A glutamate projects from a helix of the target, a DUF3562 domain-containing protein, and meets side chains from all three binding loops (CDRs) of a nanobody. Other acidic residues flank it along the helix.

Target sequence: MADRAREDEAIHGVVERLTDDLSATRSPAEVEAAVAKAHASFTGRPVREFVPVLVERKARALLSDSRAGQ

Starting nanobody: QVQLVESGGGLVQPGGSLRLSCAASGFTFSSYSMNWYRQVPGQGLEWVTSITRKGTAFYADSVKGRFTVSRDNPKSTVSLQMNSLKPEDTGVYYCMARHVYYYGDSHWGQGTQVTVSS

The predicted pose of the binder on its target:
Amino acid sequence: MADRAREDEAIHGVVERLTDDLSATRSPAEVEAAVAKAHASFTGRPVREFVPVLVERKARALLSDSRAGQ
Amino acid sequence: QVQLVESGGGLVQPGGSLRLSCAASGFTFSSYSMNWYRQVPGQGLEWVTSITRKGTAFYADSVKGRFTVSRDNPKSTVSLQMNSLKPEDTGVYYCMARHVYYYGDSHWGQGTQVTVSS
């Protein structure tokens, strides 16, 4: 219970950081969608401690992919 | 020492407005995103809104279009303008500061009561 609340708080932090970091090239909505997609990809992970770090890394990759339009 | 002090809560009729304020001290305010959470009676803590260091705001679906968050970094304050208030907005509203680089580095206020009732 407490671990999910802490994870959700950390995911809010990922969105906040990426939004500011990528503000020149990505909208807040694009950042939110990428983070949500990345977060969903770790749903089945039994060990959750590093999920926010992994989510941030994956979301950055999704948002940096110049092939998104293809 | 770190301190976040909420103010501006009170009793208001449905459809009314309130403006909450949160005054911060004891830490580098501009290095933190600012957040509002609320505790609804009988329910868990619910995220309401966040505002990034650069001023980009995010809102829960339940409050979009009615609430507006803002921050004043020189004054170390964050504000929440709440319009078109509904009984379901009733709760204790907490200000929270999250450090953008250090996971788990967060500071919480004591809360301010908002009651929306006829």

This glutamate, Glu16, accepts hydrogen bonds from binder Ser33 and Ser50 and forms a salt bridge with binder Arg98. Nearby, CDR2 holds target Asp20, and framework Trp47 rests against target His12. All structures and binding effects here are computed predictions, not laboratory measurements. Each mutant is compared with the reference, the best design so far.

The first mutant combines Thr56Val and Phe58Leu in CDR2. Both original residues touch target Thr19 and Pro28, and the phenylalanine also reaches Val15 and Glu32. Predicted binding is stronger, and this becomes the reference. Valine keeps the threonine's contacts, while leucine settles against target Glu16, as does binder Arg98. Closer packing around the glutamate may help, but neither mutation can be credited alone.

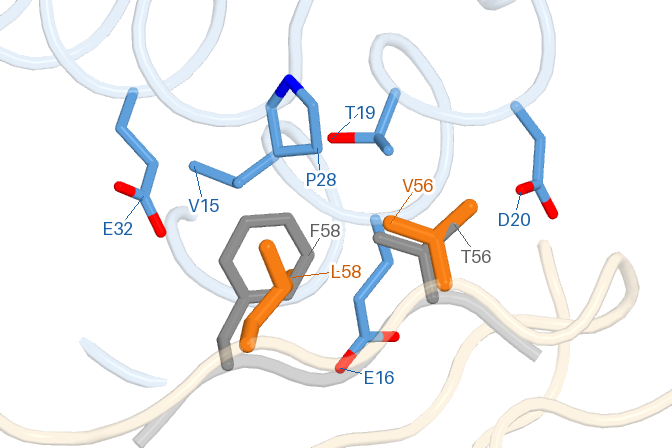
Phe58Leu and Thr56Val near target Glu16, Thr19 and Pro28, with old side chains gray, new ones orange and target residues blue. Only one of the repeated predictions is pictured each time, with dashes for its possible hydrogen bonds; only those that persist from model to model count as bonds in the text.

Ser33Asp changes the CDR1 serine that hydrogen-bonds to target Glu16. The result is a large predicted loss, with no reliable binding geometry. In this reference, a carboxylate probably meets uncompensated repulsion from the acidic helix.

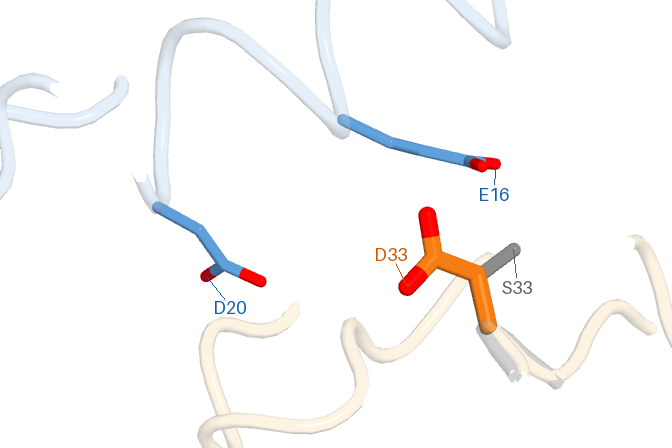
Ser33Asp laid onto the reference pose, beside target Glu16 and Asp20.

Asn35Phe replaces a CDR1 residue that only grazes target Glu16. The calculation strongly disfavors it and finds no convincing pose. The ring may be too bulky for this polar spot.

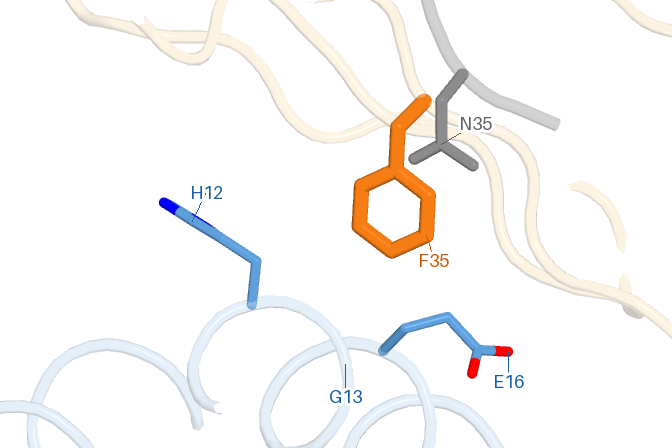
Asn35Phe with target His12, Gly13 and Glu16.

Ser106Arg alters a CDR3 position that has no lasting contact with the target. The mutant comes out ahead in the prediction and is carried forward. Arg106 forms a salt bridge with target Glu9, while binder Arg98 gains packing against His12 and Gly13. The long, positive side chain apparently reaches a charge that serine cannot.

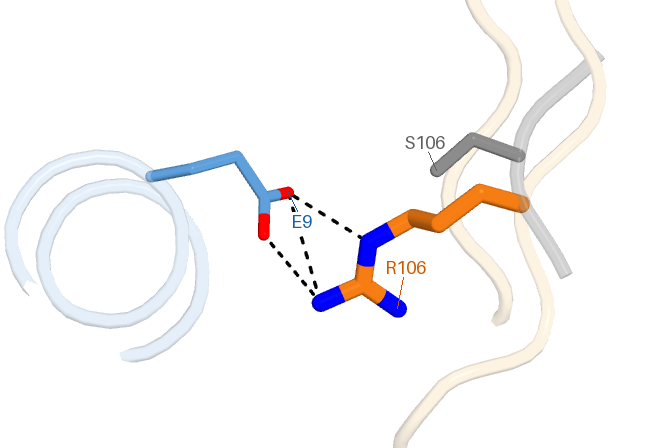
Ser106Arg with target Glu9.

Arg98Ser and Tyr103Trp come together in CDR3. The arginine pairs with target Glu9 and Glu16, and the tyrosine hydrogen-bonds to target Arg17 and Glu56. Predicted binding is much weaker, and the complex cannot be placed with confidence. Losing the salt bridges is a plausible cause, although tryptophan may contribute.

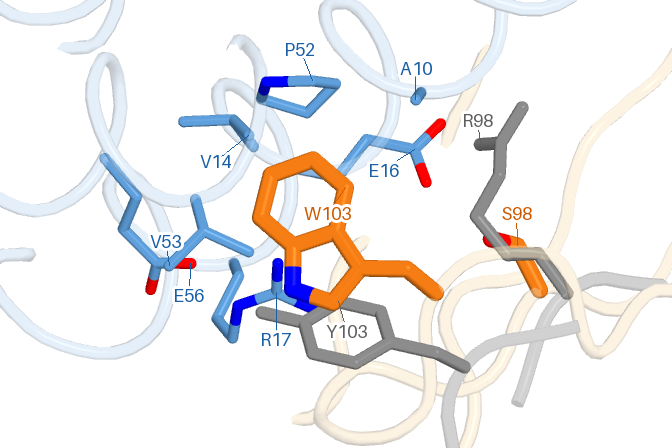
Arg98Ser and Tyr103Trp near target Glu16, Arg17 and Glu56.

In CDR2, Arg53Ser is paired with the reversion Leu58Phe. Arg53 bonds through its backbone to target Asp20, and Leu58 touches Glu16. The prediction is essentially unchanged, so the reference stays. Serine keeps the backbone bond, which needs no particular side chain. Phenylalanine recovers target Val15, Thr19, Pro28 and Glu32 but gives up Glu16, perhaps an even trade.

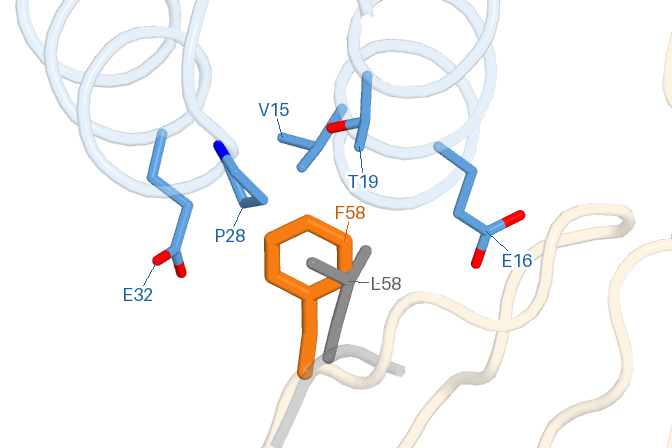
Leu58Phe among target Val15, Glu16, Thr19, Pro28 and Glu32.

Met96Ile with Tyr103Trp changes a CDR3 methionine lying against target Glu9 and the tyrosine bonded to Arg17 and Glu56. This mutant falls far behind in the prediction. Isoleucine makes no steady contact, tryptophan touches Arg17 without hydrogen bonding, and binder Arg98 loses part of its hold on the helix. Either mutation could be unsettling the loop.

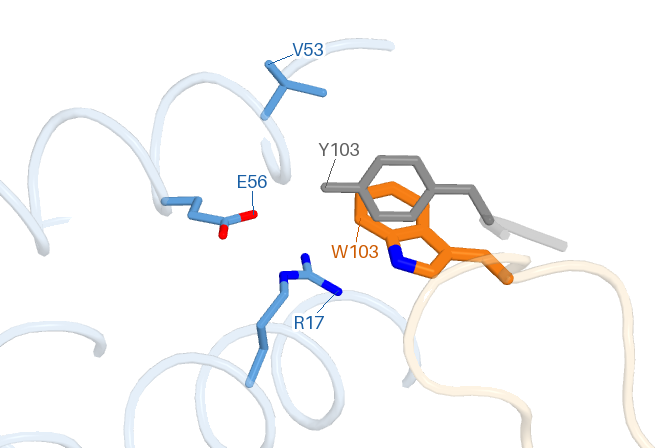
Tyr103Trp with target Arg17, Val53 and Glu56.

Ser50Tyr and Met96Lys replace the CDR2 serine bonded to target Glu16 and the methionine beside Glu9. A large predicted loss follows. Lysine does form a salt bridge with Glu9, and tyrosine bonds to target Thr19, but the hydrogen bond to Glu16 disappears, along with the packing of binder Trp47 and Leu58. The new contacts seem not to repay the disturbance of existing ones.

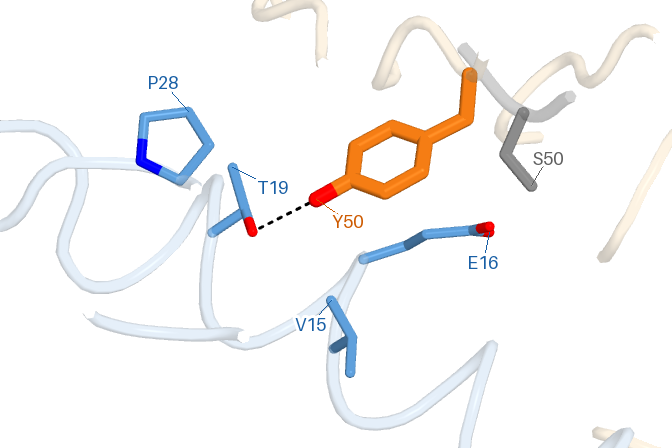
Ser50Tyr with target Val15, Glu16, Thr19 and Pro28.

Val56Leu and Leu58Tyr enlarge the CDR2 residues touching target Thr19 and Glu16, respectively. The pair is heavily disfavored by the calculation, and no dependable pose emerges. Crowding is possible, though the tolerance of phenylalanine at 58 argues against blaming a ring alone.

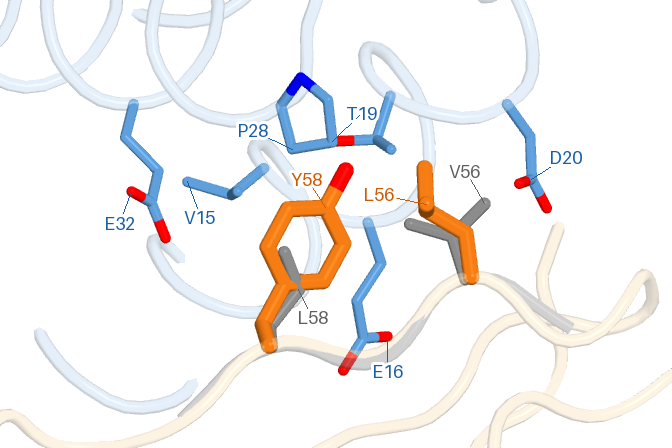
Val56Leu and Leu58Tyr laid onto the reference pose, near target Glu16, Thr19 and Pro28.

Leu58Thr and Arg98Asn shorten two neighbors of target Glu16, the arginine also being paired with Glu9. Predicted binding is far weaker, with the geometry left uncertain. Neutral asparagine cannot replace the salt bridges, which may explain the loss, but threonine's share is unknown.

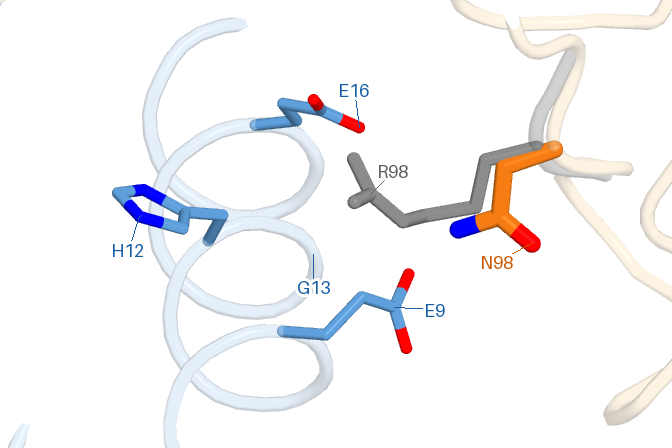
Arg98Asn laid onto the reference pose, by target Glu9, His12, Gly13 and Glu16.

Ser33Asp returns, now alongside Arg106, again replacing a hydrogen bond donor to target Glu16. It comes out far behind in the prediction, without a trustworthy pose. The added positive charge in CDR3 apparently does not offset the local repulsion.

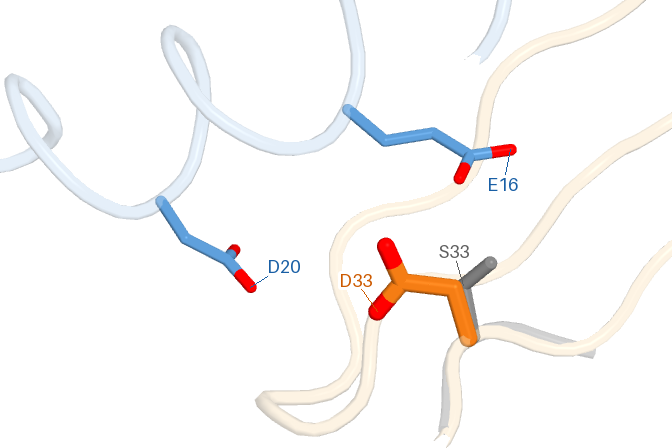
Ser33Asp superimposed on the reference pose, with target Glu16 and Asp20.

Leu58Ile moves the branch point of a side chain resting on target Glu16. The calculation finds little difference, and leucine stays. Isoleucine makes the same contact, suggesting that exact shape matters little here.

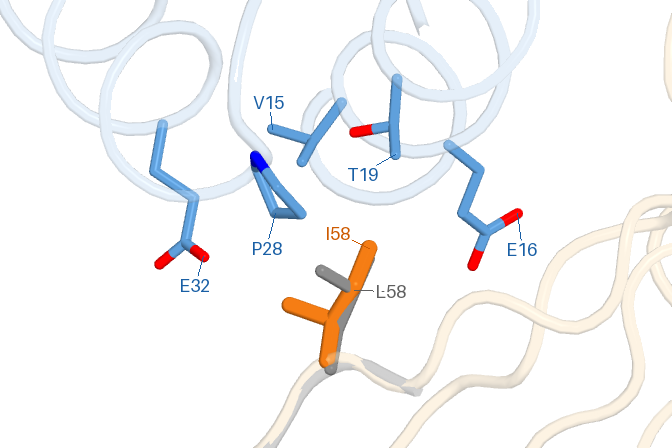
Leu58Ile near target Val15, Glu16 and Thr19.

Lys54His and Tyr103Phe alter a CDR2 lysine bonded to target Asp20 and the tyrosine bonded to Arg17 and Glu56. The predicted loss is large. Histidine still bonds to Asp20, whereas phenylalanine only brushes target Ala10 and Arg17. The missing hydroxyl is a likely cause, although its effect is not isolated.

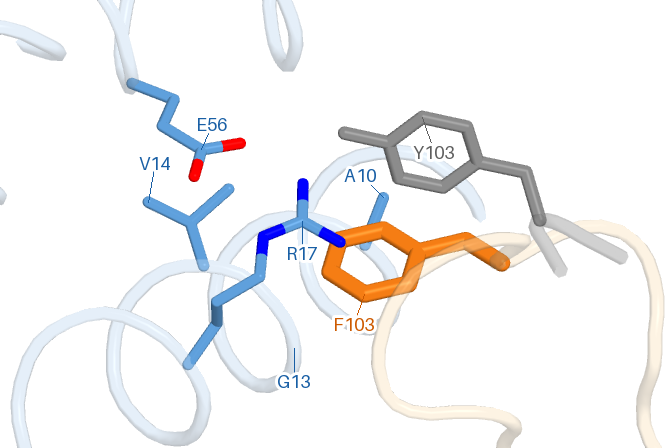
Tyr103Phe near target Ala10, Arg17 and Glu56.

The reversion Val56Thr comes with Val100Asp in CDR3. Val56 touches target Thr19, while Val100 scarcely reaches Arg17. There is a predicted gain, and both mutations enter the reference. Threonine contacts target Thr19 and Pro28, but aspartate has no steady partner. Binder Tyr101 now meets target Gly13 and Arg17, binder Tyr102 meets Val14, and Tyr103 gives up its hydrogen bonds. The benefit may therefore come indirectly, through a rearranged CDR3.

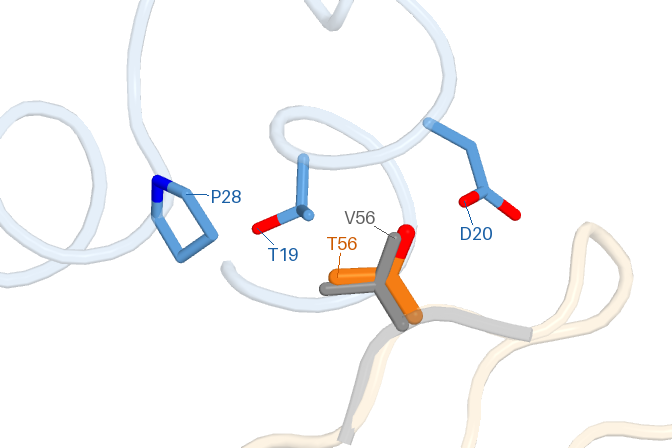
Val56Thr with target Thr19, Asp20 and Pro28.

Lys54Asn replaces the lysine that lies against and hydrogen-bonds to target Asp20. Predicted binding is about level, and the mutation is not kept. Asparagine retains the packing and the bond from its own backbone, though other bonds to Asp20 lapse. A positive charge seems unnecessary here.

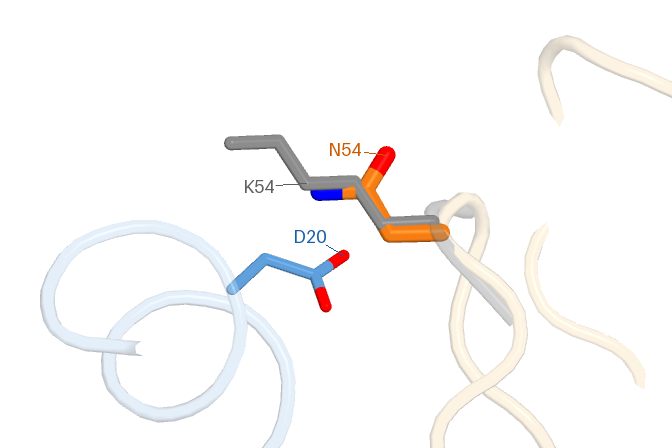
Lys54Asn with target Asp20.

Arg98Asn is now made alone, at the residue stretching from target Glu9 across His12 and Gly13 to Glu16. The calculation strongly disfavors it. Asparagine merely skims Gly13 and Glu16, and the salt bridges are gone. This single mutation shows the arginine's importance, which probably lies in both its reach and its charge.

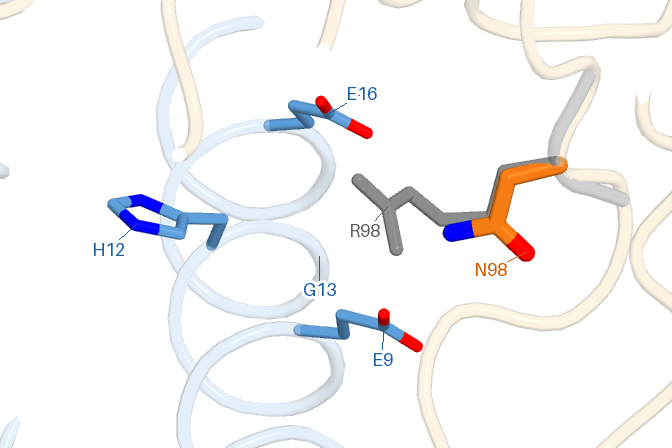
Arg98Asn with target Glu9, His12, Gly13 and Glu16.

Ser33Asp is made in the reference carrying Thr56 and Asp100, where the serine still bonds to target Glu16. Predicted binding is stronger, and the mutation is adopted. Asp33 sits close to the like charges of Glu16 and Asp20, but forms a salt bridge with target Arg17. Binder Asn35 now hydrogen-bonds to Glu16, and binder Arg53 lies against Arg17 despite their shared charge. The rearranged CDR3 may leave Arg17 placed to compensate for the repulsion, which would explain why the same mutation fares differently in earlier backgrounds.

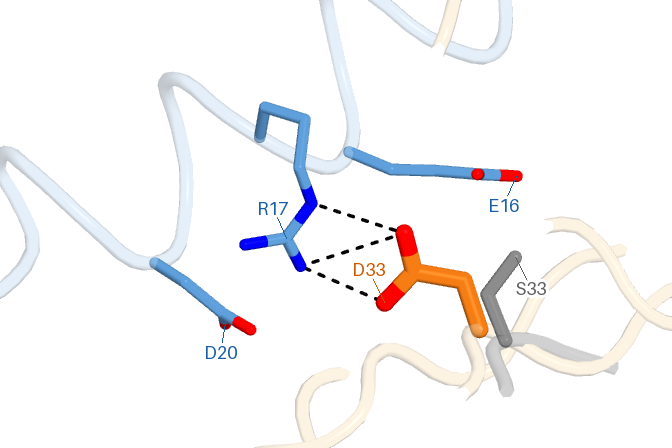
Ser33Asp with target Glu16, Arg17 and Asp20.

Tyr103Asp and Arg106Gly replace a ring that now lies among target Arg6, Glu7, Ala10, Glu49 and Pro52, and the arginine paired with Glu9. The mutant comes out far behind in the prediction and has no well-defined pose. Lost packing, a lost salt bridge and a new carboxylate near glutamates could all contribute.

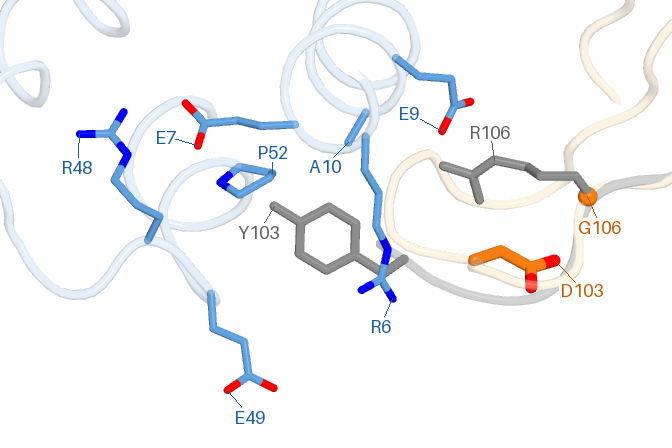
Tyr103Asp and Arg106Gly laid onto the reference pose, near target Arg6, Glu7, Glu9, Glu49 and Pro52.

The best design overall carries Ser33Asp, Phe58Leu, Val100Asp and Ser106Arg, with position 56 back to threonine. Its interface is modelled with confidence, and its predicted binding is much stronger than that of the starting nanobody.

Final sequence: QVQLVESGGGLVQPGGSLRLSCAASGFTFSSYDMNWYRQVPGQGLEWVTSITRKGTALYADSVKGRFTVSRDNPKSTVSLQMNSLKPEDTGVYYCMARHDYYYGDRHWGQGTQVTVSS

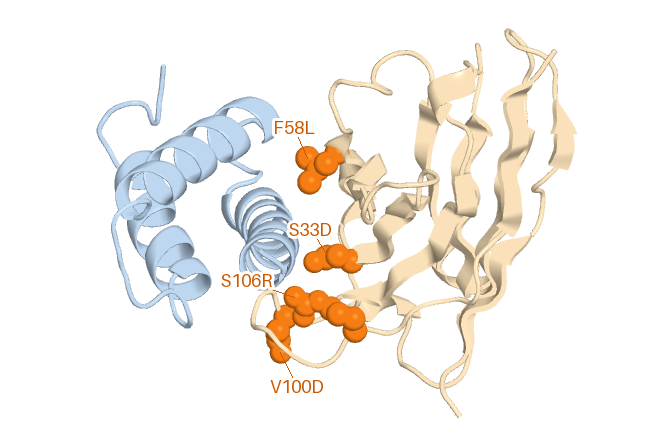
The final complex, with the target pale blue, the binder pale orange and the side chains that differ from the start as orange spheres.

Against this target, the predictions favor a binder that complements the acidic helix. Arginine at 98 spans target Glu9 and Glu16, and arginine at 106 reinforces the pairing with Glu9. Small polar residues at binder positions 35, 50 and 52 supply hydrogen bonds to Glu16 and Asp20. The CDR3 tyrosines at 101 to 103 cover the adjoining surface around target Ala10, Val14, Pro52 and Val53. Position 58 accepts leucine, isoleucine or phenylalanine, and 54 tolerates asparagine.

The calculations disfavor shortening Arg98 or placing a bulky ring at 35. Evidence from paired mutations also cautions against enlarging Ser50, enlarging 56 and 58 together, or replacing Met96 or Tyr103. Aspartate at 33 is favored only in the background with Thr56 and Asp100, where it pairs with target Arg17, so an acid beside this helix appears to need a positive partner within reach.